# Nanobody replacements against an HTH cro/C1-type protein

The target is an HTH cro/C1-type domain-containing protein from the Microgenomates group.

Target sequence, possibly a single domain: MNNKIKWVSHEKLKSDLMKDPEFRREYDALQPEFEIAEQIIKARIERKISQAELAKRMKTGQAVVSRLEGANGSPSLALLKRLARALGIKLQLTIQ

Starting nanobody, numbered sequentially like the target: EVQLVESGGGLVQAGGSLRLSCVASGITSLSLFMAWYRQPPGNERDWVATILGDGTAYADSVKGRFTVSRDNAKNTLYLQMNSLEPEDTATYYCWDYIRDIWGQGTLVTVSS

Backbone model:
């Protein structure tokens, strides 16, 4: 059986926590980091590349990739450019 | 690839304490946004606690008794559970919100 426990959606938890103004401010301040992490994870998995292999292509440590995918820190533009090259993707910035 | 492993569950008397651990195995680190959930026997999963950066939030039923924390050096998320009640009996799961992965769970049984 391949089904994991998925009884809680991201939207359900987010909705409940966003009722707290202080938690909402923290979440909103980190939204770019969350978006970066999500897209990197998706791009890496689609290409069937491990975190270790991505780190090797980027000439960096596996811990760096892990922190990036955990939204744990603010990556430099230089690091994001190395990541984009390693994955063969194009960086685009959208401001709304 | 990436696994979360909970531990520290067991049998405890009402009024007792336990500390649960959730360790990211292998080469991964904890994400900035982590949560604890629990599933009582035969019931739906309930939110227990959340940590985002240094911010924390708790379900009303556990406020003042449970504390979520993390030790970044050990890549470990903790749930300190004090003043346990029989109603706290459940399988406890950690959730990495960013990676959308769950641990396998650790059983906590609180006897009266």
């Amino acid at each position: 059986m391949n089904n994991k426990i998925k009884w809680v959606s991201h939207e359900k938890l987010k909705s409940d926590l966003m009722k707290d103004p202080e938690f909402r401010r923290e979440y909103d301040a980190l939204q770019p980091e969350f978006e970066i992490a999500e897209q990197i994870i998706k791009a890496r998995i689609e290409r069937k590349i491990s975190q270790a292999e991505l780190a090797k292509r980027m000439k960096t440590g596996q811990a760096v990739v892990s922190r990036l995918e955990g939204a744990n820190g603010s990556p430099s533009l230089a690091l994001l450019k190395r990541l984009a090259r390693a994955l063969g993707i194009k960086l685009q910035l959208t401001i709304q | 690839e990436v696994q979360l492993v909970e531990s520290g569950g067991g049998l405890v008397q009402a009024g007792g304490s336990l500390r649960l651990s959730c360790v990211a195995s292998g080469i991964t680190s904890l994400s900035l946004f982590m949560a604890w959930y629990r599933q009582p026997p035969g019931n739906e999963r309930d939110w227990v606690a959340t940590i985002l950066g240094d911010g924390t939030a708790y379900a009303d039923s556990v406020k003042g008794r449970f504390t979520v924390s993390r030790d970044n050096a050990k890549n470990t998320l903790y749930l300190q559970m004090n003043s346990l009640e029989p109603e706290d009996t459940a399988t406890y799961y950690c959730w990495d919100y960013i990676r959308d992965i769950w641990g396998q769970g650790t059983l906590v049984t609180v006897s009266s």

All structures here are modeled, and every statement about binding is a computed prediction, not a measurement.

## Trial 1: Leu30Tyr + Thr50Val

Leu30Tyr + Thr50Val leaves predicted binding about level with the starting design, which remains the reference. In CDR1, Tyr30 forms a backbone hydrogen bond to target Asn72, which leucine only grazed. In CDR2, Val50 meets target Leu17 and Phe23 as threonine did, so the hydroxyl appears dispensable.

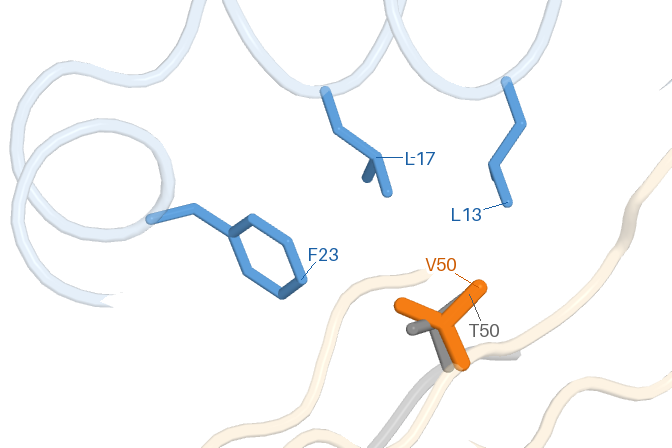
Thr50Val near target Leu13, Leu17 and Phe23, with the old side chain gray, the new one orange and target residues blue. Dashes in these pictures mark polar contacts in a single prediction; the discussion ignores those that don't recur across predictions.

## Trial 2: Ser31Arg + Asp100Glu

Ser31Arg + Asp100Glu is strongly disfavored by the calculation, which finds no reliable binding arrangement. In the reference, Ser31 in CDR1 lies against target Gly70, and Asp100 in CDR3 against target His10. Glutamate keeps the charge, so the much bulkier arginine is the likelier problem.

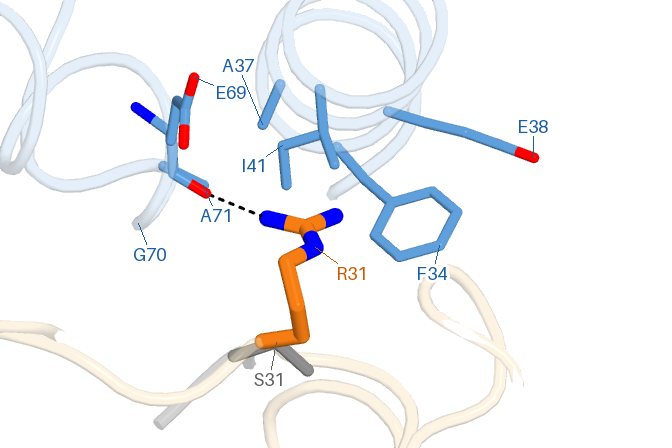
Ser31Arg, with target residues including Glu69, Gly70 and Ala71.

## Trial 3: Leu30Val + Ser31Arg

With Leu30Val + Ser31Arg, the nanobody is far less likely to bind, by the model, and again cannot be placed with confidence. Binder Leu30 only brushes target Asn72, so shortening it should cost little. Suspicion returns to Arg31, which may not fit beside the target's Gly70 backbone.

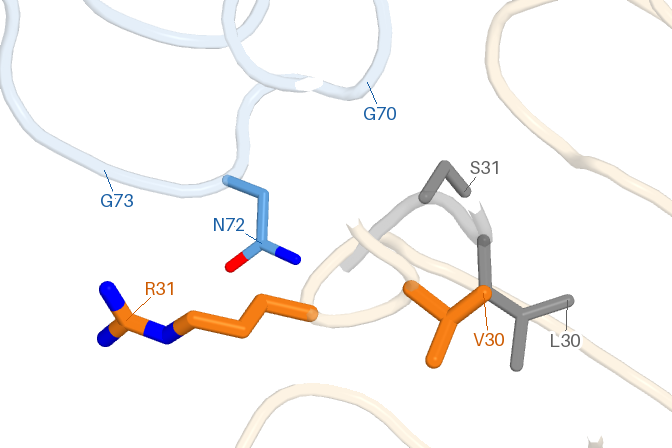
Leu30Val + Ser31Arg laid onto the earlier design's pose, near target Gly70, Asn72 and Gly73.

## Trial 4: Leu32Pro + Ile98Leu

The calculation has no real preference between Leu32Pro + Ile98Leu and the reference, which stays. Proline, lacking an amide hydrogen, loses the CDR1 backbone hydrogen bond to target Gly70, but keeps target Leu30 and Ala71 and adds Phe34. In CDR3, Leu98 trades target Ala71 for Ala37, Glu38 and Ile41. The added packing may offset the lost bond.

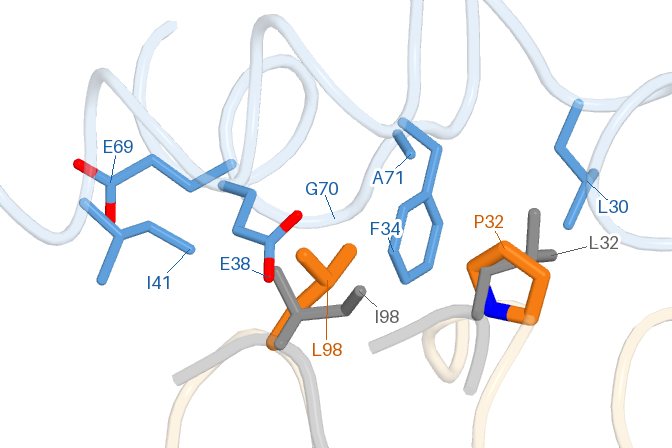
Leu32Pro + Ile98Leu among target Leu30, Phe34, Glu38, Ile41, Gly70 and Ala71.

## Trial 5: Ser29Pro + Ala35Arg

Ser29Pro + Ala35Arg is expected to be a much weaker binder, and its placement is uncertain. Binder Ser29 hydrogen-bonds to target Ser66 through backbone and side chain, whereas proline has neither an amide hydrogen nor a hydroxyl. Binder Ala35 sits just within reach of target Leu13, a nonpolar setting for arginine. Either CDR1 replacement could be responsible.

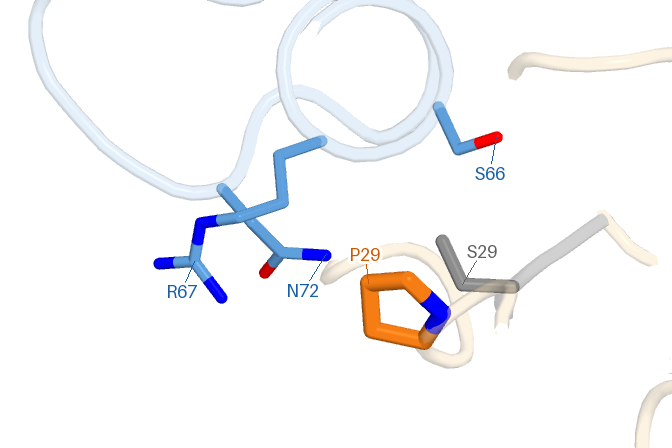
Ser29Pro beside target Ser66, Arg67 and Asn72.

## Trial 6: Leu52Met + Gly55Ser

Leu52Met + Gly55Ser is favored by the calculation and becomes the reference. Both positions are in CDR2. Met52 retains leucine's contacts with target Phe23, Glu26, Tyr27 and Phe34, though not Leu30. Where glycine hardly reached the target, Ser55 rests against Phe23 and hydrogen-bonds to Glu26 through backbone and side chain. These bonds plausibly help, but methionine's share cannot be separated.

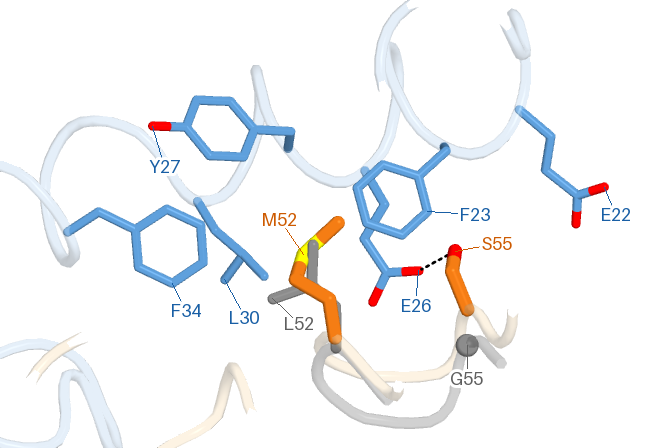
Leu52Met + Gly55Ser beside target Glu22, Phe23, Glu26, Tyr27, Leu30 and Phe34.

## Trial 7: Leu32Pro + Phe33Leu

The model rates Leu32Pro + Phe33Leu as less likely to bind than the new reference. Pro32 again forfeits the backbone bond to target Gly70. Binder Phe33 in CDR1 spans target Leu17, Tyr27 and Phe34, while leucine reaches only Tyr27. Since Pro32 was tolerated alongside Leu98, losing the aromatic ring may be the greater cost.

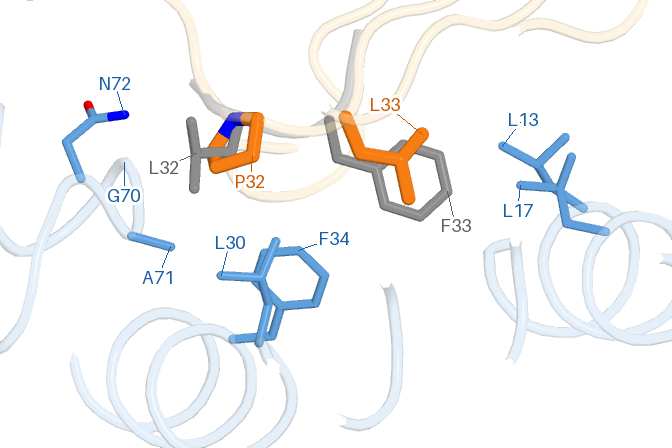
Leu32Pro + Phe33Leu with target Leu13, Leu17, Leu30, Phe34 and Gly70.

## Trial 8: Phe33Ile + Arg99Gly

A much weaker binder is expected from Phe33Ile + Arg99Gly. Ile33 holds target Tyr27 and Phe34 but lets go of Leu17, as does framework Trp47. In CDR3, Gly99 gives up arginine's hydrogen bond to the target's Ser66 backbone and merely skims Ile41. Thinner packing and the missing polar anchor could both contribute.

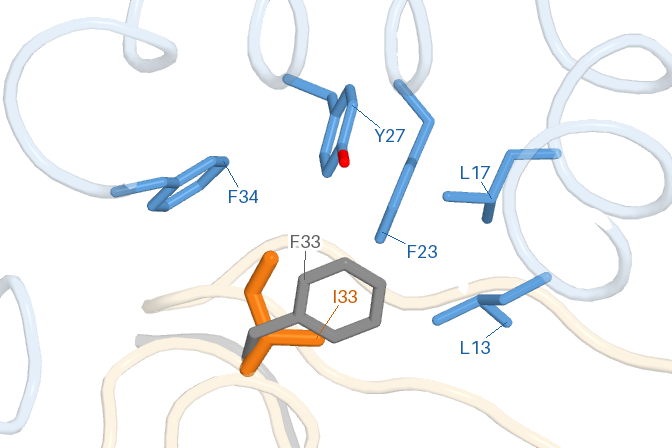
Phe33Ile facing target Leu13, Leu17, Phe23, Tyr27 and Phe34.

## Trial 9: Gly53Ala + Asp100Gly

Gly53Ala + Asp100Gly is about as likely to bind as the reference, by the model, and is not kept. Ala53 in CDR2 stays, like glycine, at the fringe of target Glu26 and Leu30. Gly100 loses aspartate's contact with target His10, and some framework contacts with target Trp7 and Val8 lapse. The Asp100 side chain therefore seems nonessential.

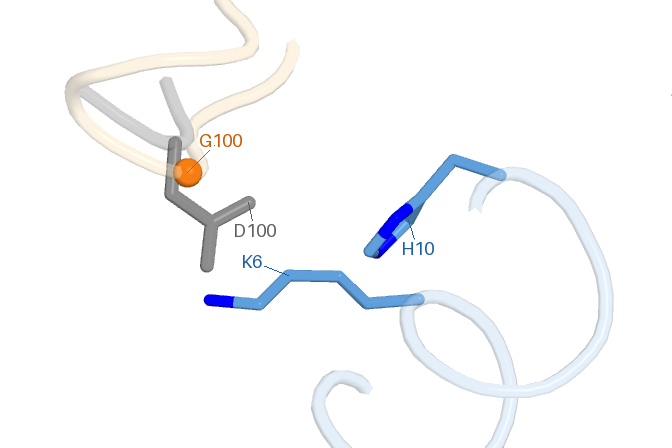
Asp100Gly near target Lys6 and His10.

## Trial 10: Leu32Tyr + Arg99Gly

The calculation disfavors Leu32Tyr + Arg99Gly. Tyr32 preserves leucine's packing and its backbone bond to target Gly70, and adds a hydrogen bond to target Glu26. However, Gly99 again drops the bond to target Ser66, and binder Ser31 leaves target Gly70. Removing the arginine is a plausible cause, although the larger tyrosine could also disturb CDR1.

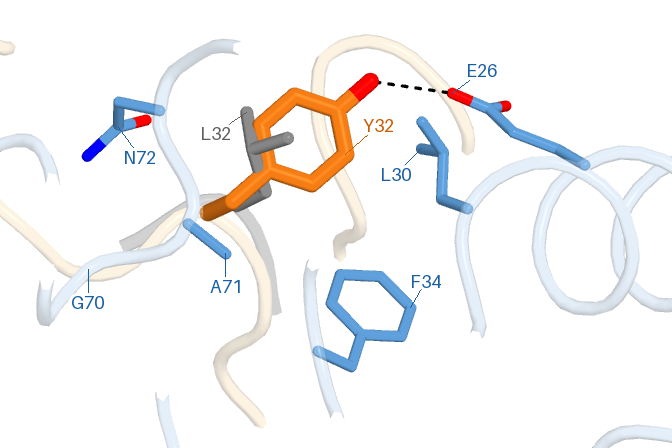
Leu32Tyr among target Glu26, Leu30, Phe34, Gly70 and Ala71.

## Trial 11: Leu30His + Ser31Tyr

Leu30His + Ser31Tyr is far less likely to bind, by the model, and yields no dependable complex. In the current reference, binder Leu30 bonds to target Asn72 through its backbone, which histidine could also do. Tyr31 puts a large ring where serine meets target Gly70, so crowding is again a reasonable explanation.

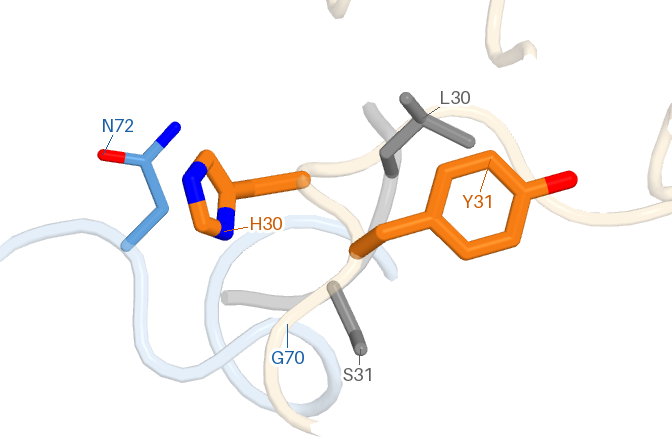
Leu30His + Ser31Tyr next to target Gly70 and Asn72.

## Trial 12: Ser29Thr + Ser31Asp

The calculation strongly disfavors Ser29Thr + Ser31Asp. Binder position 29 has only glancing contact before and after, and Asp31 still touches target Gly70. In CDR2, Asp54 and Ser55 lose backbone bonds to target Glu26, while binder Arg99 gains a salt bridge to target Glu69. The contacts do not fully explain so large a drop, though a charge may be poorly accommodated against Gly70.

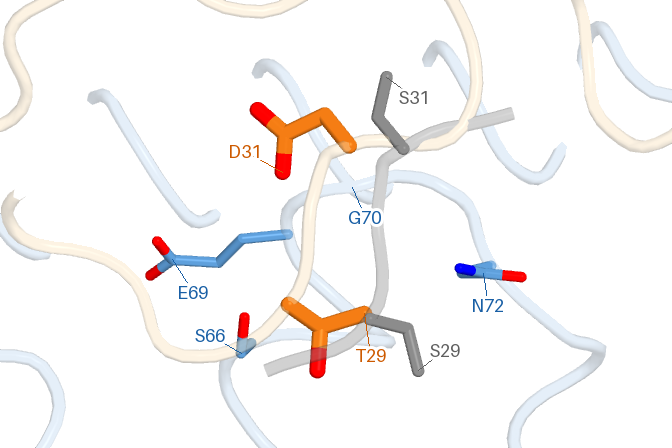
Ser29Thr + Ser31Asp near target Ser66, Glu69, Gly70 and Asn72.

## Trial 13: Ser31Leu + Asp100Phe

Ser31Leu + Asp100Phe is expected to be a far weaker binder, with no trustworthy placement on the target. Bulky nonpolar groups replace the serine beside target Gly70 and the aspartate beside target His10. Leu31 fits the idea that size matters even without charge, but Phe100 may also interfere.

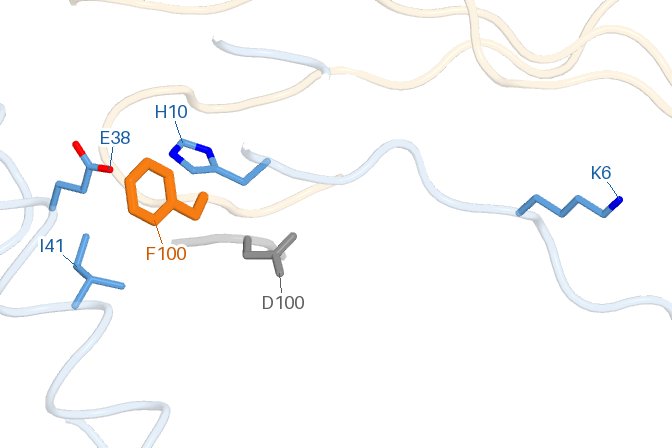
Asp100Phe with target Lys6, His10, Glu38 and Ile41.

## Trial 14: Leu32Val + Met52Leu

Leu32Val + Met52Leu makes binding less likely, by the model. The shorter Val32 keeps the backbone bond to target Gly70 but no longer reaches target Leu30. Restoring binder Leu52 recovers contact with that leucine, yet binder Asp54 and Ser55 lose their backbone bonds to target Glu26. Flexible methionine may seat CDR2 better, or valine may simply be too short.

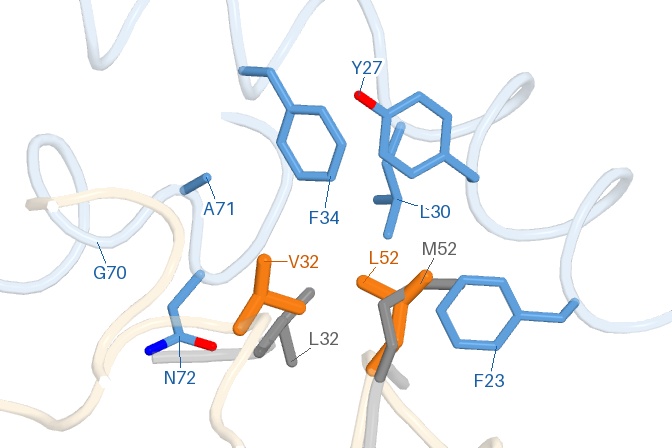
Leu32Val + Met52Leu against target Phe23, Tyr27, Leu30, Phe34 and Gly70.

## Trial 15: Ile27Arg + Ser31Arg

Ile27Arg + Ser31Arg is heavily disfavored by the calculation, and the binding arrangement is unresolved. Arginines replace CDR1 residues that rest against target Ala63 and Gly70, respectively. Arg31 has now given this result with different partners, which implicates it and leaves the effect of Arg27 unknown.

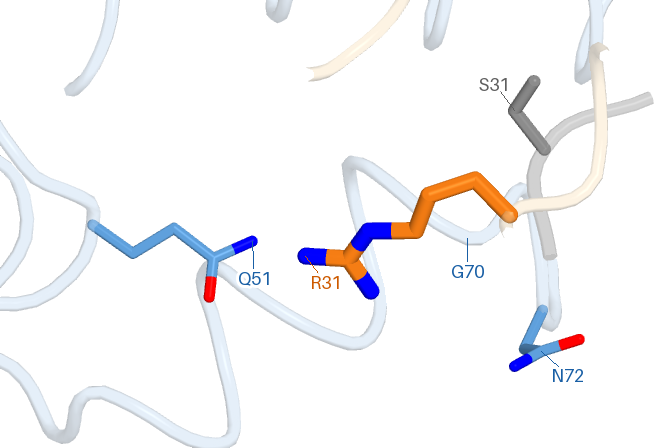
Ser31Arg near target Gln51, Gly70 and Asn72.

## Trial 16: Leu30Tyr + Ala57Gly

Expected binding is essentially unchanged by Leu30Tyr + Ala57Gly, so the reference stands. Binder Tyr30 makes the same backbone bond to target Asn72 as leucine, an interaction that needs no particular side chain. In CDR2, Gly57 gives up only alanine's marginal contact with target Leu17.

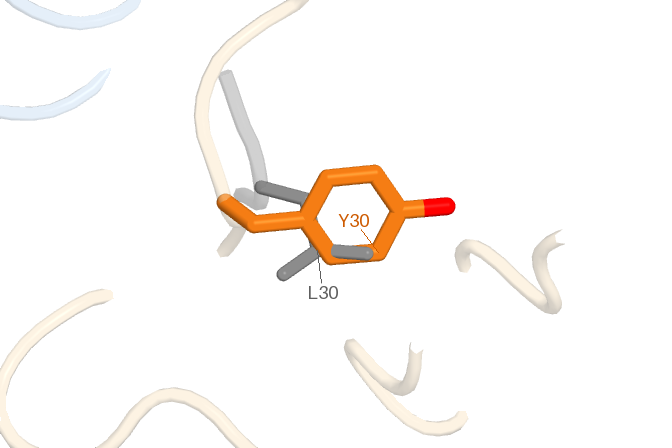
Leu30Tyr, with no target residue close enough to be drawn.

## Trial 17: Ile27Leu + Ser55Tyr

Ile27Leu + Ser55Tyr is expected to be a stronger binder and becomes the reference. Binder Leu27 touches target Gln62 in place of Ala63. Tyr55 gives up serine's hydrogen bonds to target Glu26, but bonds to Asp20 and lies across Asp20, Glu22, Phe23 and Glu26. A ring with a polar tip suits this mixed aromatic and acidic surface. That wider coverage probably helps, although Leu27 may contribute too.

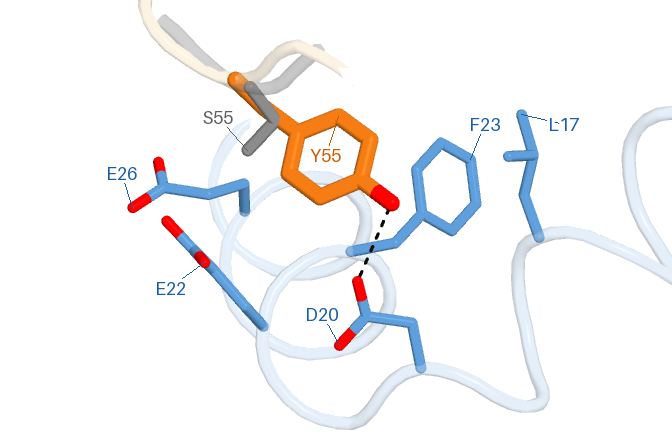
Ser55Tyr beside target Leu17, Asp20, Glu22, Phe23 and Glu26.

## Trial 18: Phe33Met + Tyr97Val

Against this reference, Phe33Met + Tyr97Val is disfavored by the calculation. Met33 retains target Leu13 and Phe23 but loses Tyr27 and Phe34. In CDR3, Val97 still meets target His10 and Leu13, but without tyrosine's hydrogen bonds to His10. Either lost ring could account for the decline.

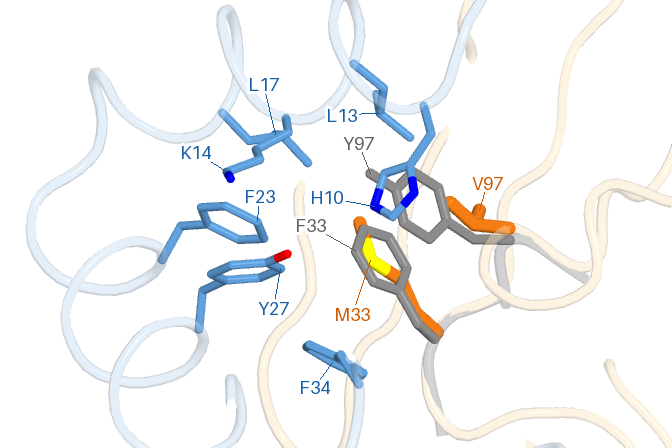
Phe33Met + Tyr97Val with target His10, Leu13, Phe23, Tyr27 and Phe34.

## The final design

The best design overall comes from trial 17 and differs from the start by Ile27Leu + Leu52Met + Gly55Tyr. It is expected to be a much stronger binder than the starting nanobody, and its interface is modeled with confidence.

Final sequence: EVQLVESGGGLVQAGGSLRLSCVASGLTSLSLFMAWYRQPPGNERDWVATIMGDYTAYADSVKGRFTVSRDNAKNTLYLQMNSLEPEDTATYYCWDYIRDIWGQGTLVTVSS

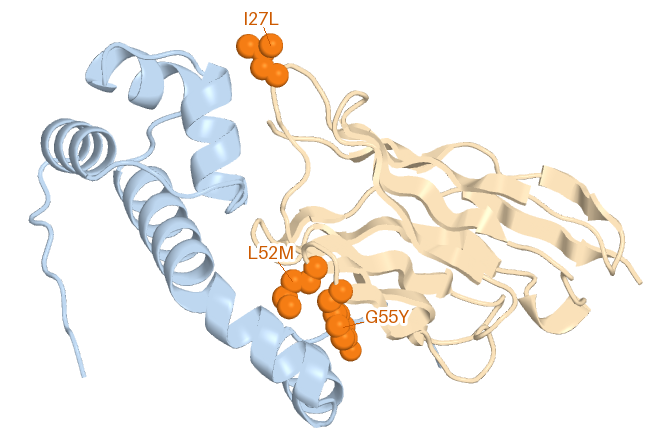
The whole final complex, with the target pale blue, the binder pale orange and side chains that differ from the start as orange spheres.

## What this target wants from a binder

Because replacements came in pairs, preferences at single positions are inferences.

The predictions favor hydrophobic coverage of the target's helical surface at Leu13, Phe23, Tyr27, Leu30 and Phe34. On the binder, that means an aromatic Phe33, flanked by Leu32 and Met52. At binder position 55, they favor a side chain that covers target Phe23 and hydrogen-bonds to a nearby acid, with tyrosine in the best design.

Near target Ser66 and Gly70, the predictions favor a small, neutral Ser31, the backbone bond from Leu32 and the long hydrogen-bond donor Arg99. Binder Tyr97 supplies packing and hydrogen bonds at target His10. Binder Trp95 and framework Tyr37, Arg45, Trp47 and Trp102 cover the stretch from target Trp7 to Leu17, but were never varied.

Binder positions 30, 50, 53, 57, 98 and 100 each accepted a replacement with little predicted change. The calculation argues most consistently against bulk or charge at position 31, and also against nonaromatic residues at 33, glycine at 99 and the combination of Pro29 with Arg35.